A minibinder for a Brevundimonas DUF3168 protein

The binder covered an exposed strand edge of the target, a DUF3168 domain-containing protein from Brevundimonas sp., along with the largely hydrophobic surface between the sheet and a helix. The 66-residue starting design laid an extended segment along the edge and a helix across that surface.

Target sequence: YPNLRIGRSQSRPVAADACGIEHTLTLHCVSRFAGTEEARAICAAVRARIEEAVLEADGVKTVSLRATFVDVFRSQDLRRTYGVIRVRAITEDI

Starting binder: QEYEIVEEQVDLNISPENIDAVKKKIAKLKARARRERRHSLLEVIVIIAEILLSVFLEVLEKEENQ

Predicted complex (target, then binder):
């Protein structure tokens, strides 16, 4: 611990011409720190970097990239803290 | 006219014991994205993976100083 992982990723067209694509990703964090402090710090740092990120890839342009949802909560036995981040990206093929 | 939904499950789990393996996996994903032109989901995954690794390494550095 901690652990960070990428969960399910999904893409679908945004417009009828299929040049814009919406991507949805779910990110997970698990922490064993006593309390929510570590998980909250990780999620905040990830969100901040996502909002600063610039995609420079051949043939692909990012129109937007943002974290749309962040939640931090403890396990029932209080041994772990979970962080969940949902990311939405819109890209355009060139 | 049907829109296709594309799903990708990349097993990227970052932990203290697999940092080198994660770096190699990110490099392979990046090479695949360059090779497979217009694989926009994979490009987004690579960016997110690099962000997660960077944050993870900062967290590890803090814990070693405690």

Every structure and effect described here came from computation, not measurement. All changes were made in the binder, and residues belong to the binder unless labelled as the target's.

1. The first step combined E4V, V10I and I14R. E4 and V10 had only grazed the target, while I14 paired its backbone with target L4. Compared with the start, the changes produced tighter predicted binding and became the current lead. The strand pairing shifted register: V4, V6, I10 and L12 now bonded to the backbones of target S11, S9, I6 and L4, respectively, and R14 to that of target Y1. The strand-favouring valine and isoleucine may have encouraged this alignment.

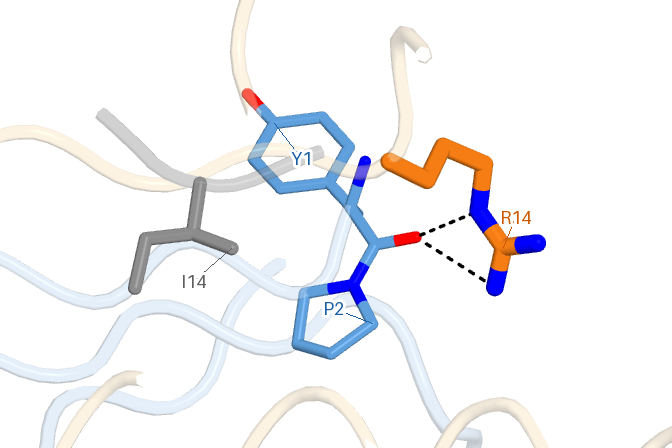
I14R near target Y1 and P2, with the old binder laid onto the new pose (old side chain gray, new orange, target residues blue). Only one of the repeated predictions is pictured each time, with dashes for its possible hydrogen bonds; the text follows the consensus of the predictions, so the two can differ.

2. V4E, I10P and S40N replaced residues that had paired with target S11 and I6 and rested on target V60. Against the current lead, they likely lost on binding by a wide margin. N40 hydrogen-bonded to target D93 and P10 held on to target I6, but positions 4 and 6 came unpaired. A frayed strand was the probable cost.

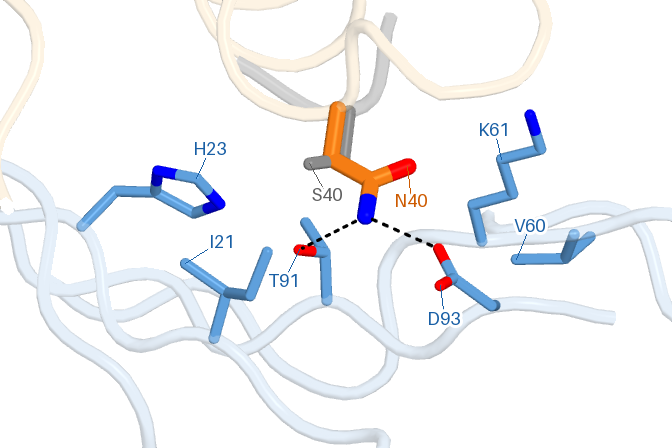
S40N with target H23, V60, T91 and D93.

3. L12A came with E63Q. L12 had paired with and packed against target L4, and E63 lay near the like charge of target E38. With these changes, the complex was expected to be far less stable. Q63 hydrogen-bonded to target E38, but A12 scarcely reached the target and I10 lost target I6. Leucine's bulk may have anchored this end of the strand.

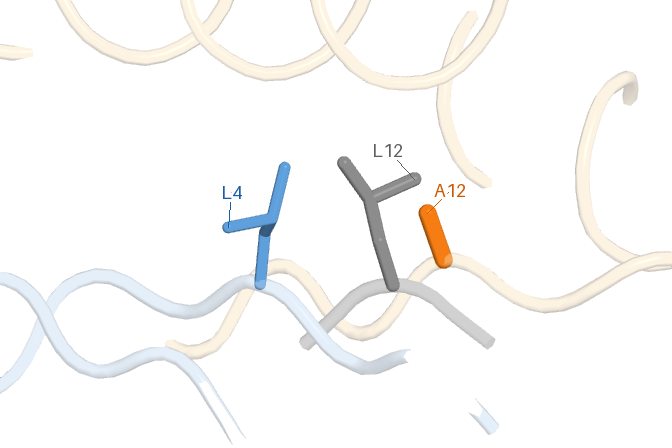
L12A beside target L4.

4. Next came N13K, I47S and A49D. I47 had lain against target L55, while N13 brushed target P2 and N3, and A49 brushed target I6. In this variant, the modelled interaction was strongly disfavoured. The contacts changed little, although a small polar serine and a charged aspartate plausibly suited their hydrophobic neighbours poorly.

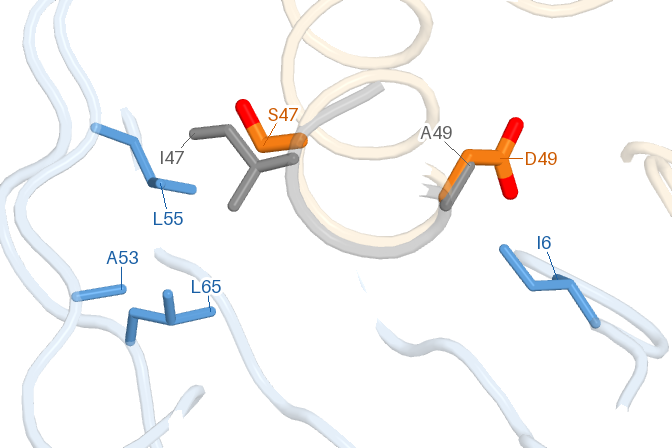
I47S and A49D with target I6, A53, L55 and L65.

5. L12I and L52F altered two leucines that met target L4, with L52 also touching target I6 and V46. The pair produced looser predicted binding than the current lead. I12 kept its pairing and F52 added target R5 and L27, while I48 lost target I6. The ring may have crowded the core, though isoleucine's branching could also have mattered.

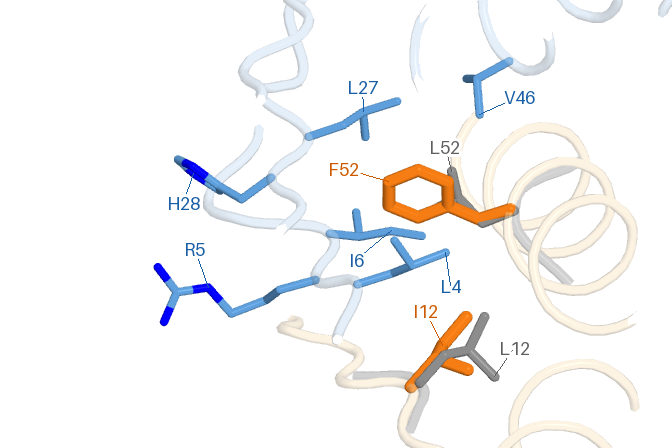
L52F and L12I with target L4, I6, L27 and V46.

6. D11Y and E43Y exchanged acids that had rested on target R5 and on target L55 and A57, respectively. The variant likely tied on binding, and the current lead stayed. Y11 added target N3 while Y43 lost target L55, so gains and losses may have cancelled.

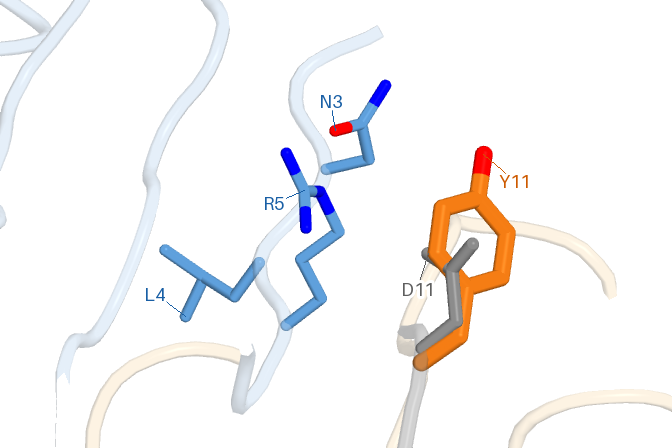
D11Y with target N3, L4 and R5.

7. Q1N and E63S shortened a residue that skimmed target R12 and the glutamate near target E38. The resulting complex was predicted to be less stable. Neither new residue made a lasting contact, and R14 lost its bond to target Y1. Relieving the like-charge pairing brought no net benefit, for reasons the contacts left unclear.

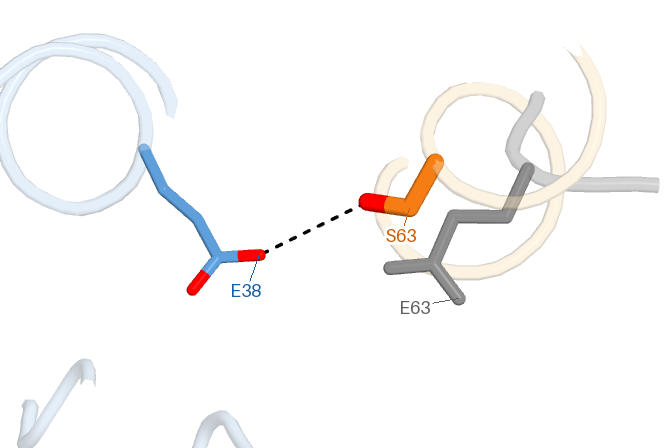
E63S and target E38.

8. L41V and I45R changed the helix, where L41 had packed against target H23 and I45 had only lightly touched target I6, S9 and L25. Here the computed interaction was favoured, and this design became the current lead. V41 made little contact, but R45 hydrogen-bonded to target S9 and the backbone of target G7, and Q9 engaged target R5. Arginine's long reach probably suited the polar strand edge, perhaps helped by room from the smaller valine.

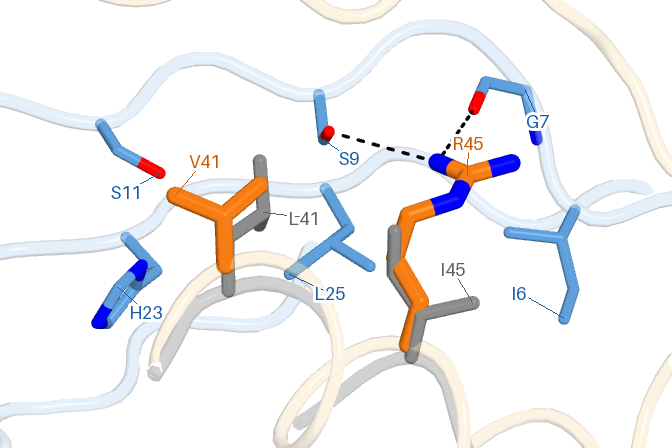
I45R and L41V with target G7, S9, S11 and H23.

9. I10L and S40Y replaced the residues lying against target I6 and V60. Together they gave looser predicted binding. L10 kept its backbone bond but lost its packing, and Y40 met target D93 instead. Either a poorer strand residue or excess bulk at position 40 could have been responsible.

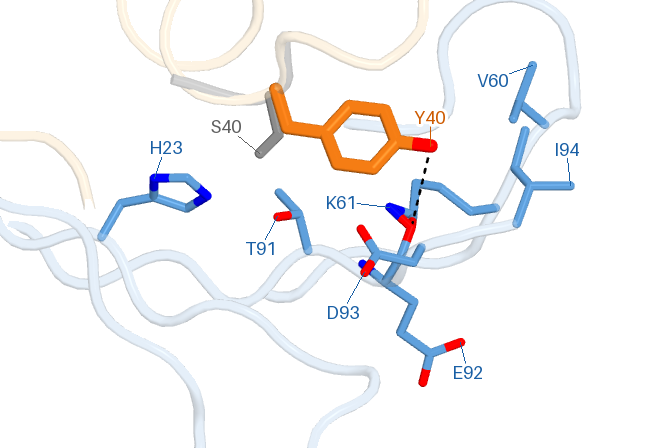
S40Y with target H23, V60, T91 and D93.

10. E7D, L52I and E63Q were tried together. E7 had formed a salt bridge with target R8, L52 had contacted target L4, I6 and V46, and E63 faced target E38. This set likely tied with the current lead on binding and was not kept. D7 preserved the bridge, I52 added target L27, and Q63 bonded to target E38. Conserving the charge at 7 and the size at 52 apparently sufficed.

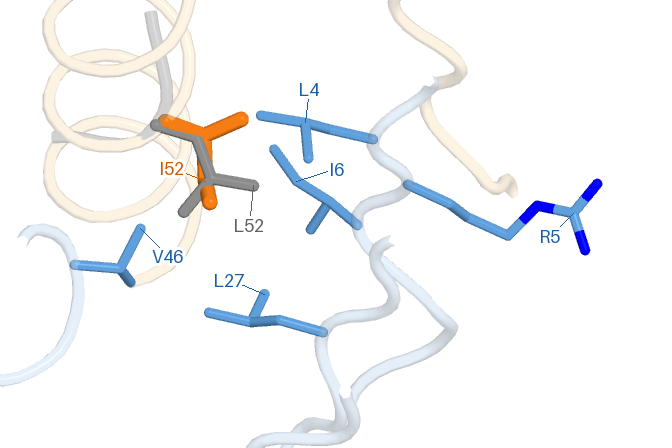
L52I with target L4, I6, L27 and V46.

11. V6I and V41I enlarged two valines, one paired with target S9, the other just reaching target S11 and H23. The modelled complex was about as stable as before, leaving the current lead in place. I6 stayed paired and I41 packed along target S9, Q10 and S11, but R45 lost its bond to target G7, possibly offsetting the gain.

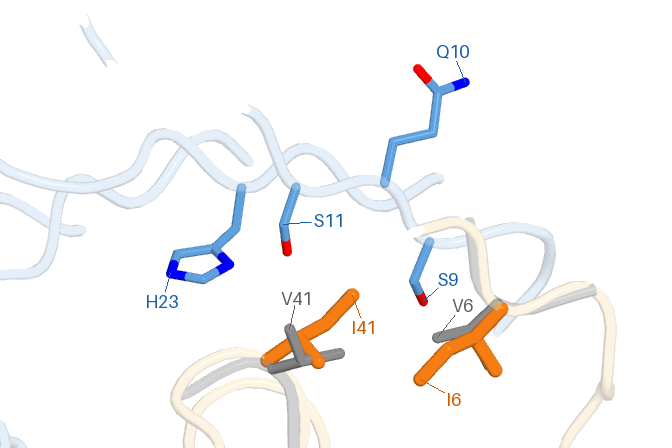
V6I and V41I with target S9, Q10, S11 and H23.

12. I10P was combined with L57E. I10 had paired with and packed against target I6, whereas L57 had no lasting contact. Interaction was predicted to be heavily disfavoured. Neither new residue held the target, and V4 and V6 lost their pairing. Proline, which has no backbone NH, probably disrupted the strand; both variants containing it fared much worse in the predictions.

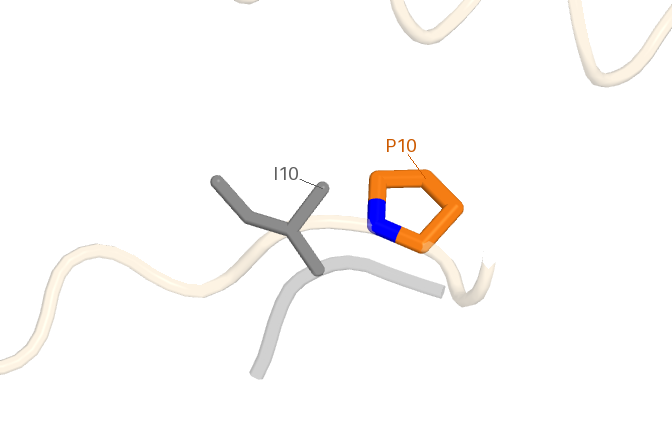
I10P, with the old binder laid onto the new pose and no target residue close enough to draw.

13. Q1N and E58D shortened residues that packed against target P13 and formed a salt bridge with target R49. They produced roughly equivalent predicted binding and were set aside. N1 drew back, while D58 kept the bridge, suggesting that charge mattered more than length. The tie also hinted that E63S was the costlier change in step 7.

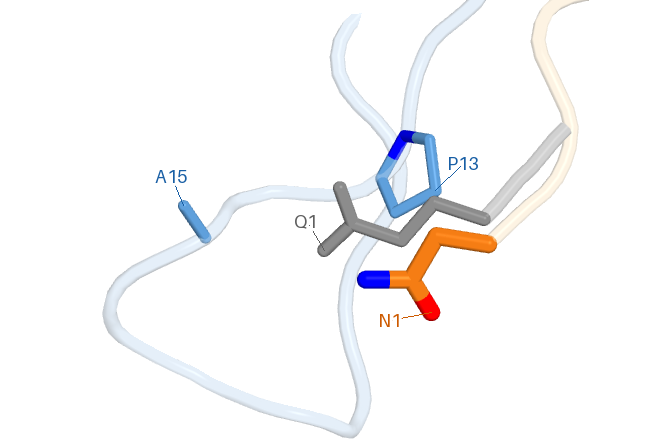
Q1N with target P13 and A15.

14. L52R and E58P replaced the leucine among target L4, I6 and V46 and the partner of target R49. Against the current lead, they likely lost heavily on binding. No reliable bound arrangement emerged, so new contacts could not be read. A buried charge and a proline within the helix were both plausible causes.

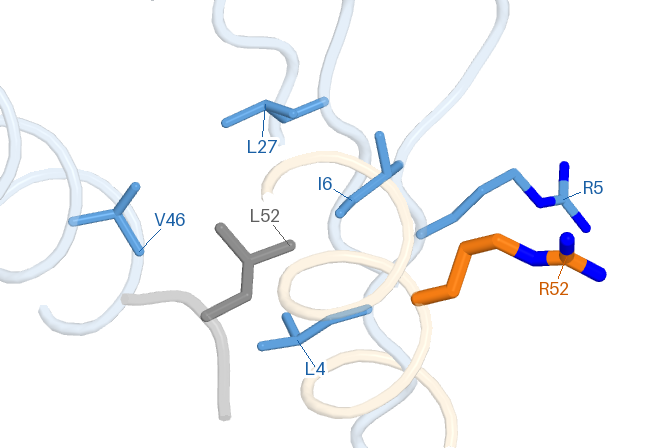
L52R laid onto the earlier design's pose, with target L4, I6, L27 and V46.

15. I10L, I48V and E58V came together. I10 had lain on target I6, I48 on target I6, L25, L27 and I50, and E58 had bridged to target R49. The complex was expected to be less stable. L10 kept its contacts this time, but V48 lost target I50 and V58 gave up the salt bridge. Either loss may have contributed, as may leucine's weaker preference for strands.

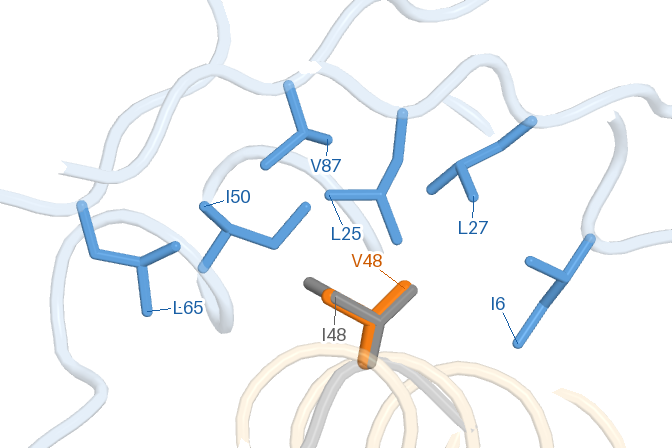
I48V with target I6, L25, L27 and I50.

16. N13I and I48M changed a residue grazing target P2 and N3 and the isoleucine among target I6, L25, L27 and I50. The computed interaction was favoured, and both changes were kept. I13 packed against target N3, while M48 left target I6 and extended to target L65 and V87. Flexible methionine probably filled the hollow more fully, although its effect was not separated from that of N13I.

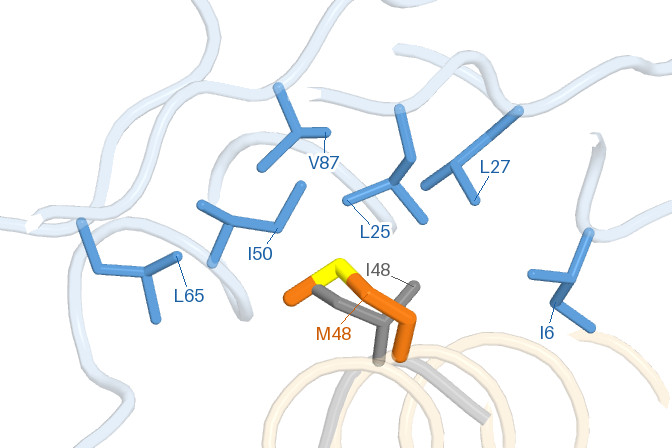
I48M with target L25, L27, I50, L65 and V87.

The step 16 design was the best overall, with far better predicted binding than the start and a confidently modelled interface. It carried E4V, V10I, N13I, I14R, L41V, I45R and I48M.

Final binder: QEYVIVEEQIDLIRSPENIDAVKKKIAKLKARARRERRHSVLEVRVIMAEILLSVFLEVLEKEENQ

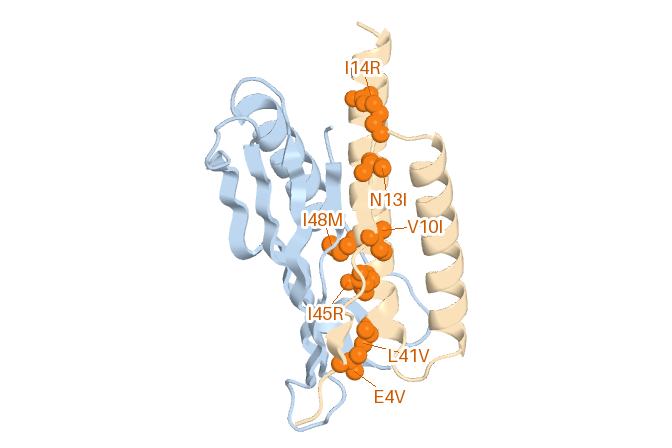
The final complex, with the target pale blue, the binder pale orange and side chains that differ from the start as orange spheres.

For this target, the predictions favoured a binder that paired along the exposed strand edge, with β-branched residues at 4, 6 and 10 and leucine at 12. On the helix they favoured methionine at 48 and a medium aliphatic residue at 52, amid the hydrophobic I47, I51 and V55. Polar contacts bordered this core: arginine at 45 for target G7 and S9, and acids at 7 and 58 for target R8 and R49. Most changes were tested only in combination, but the predictions argued against proline in the strand or helix, charge at 49 or 52, a ring at 52, and smaller side chains at 12, 47 or 48.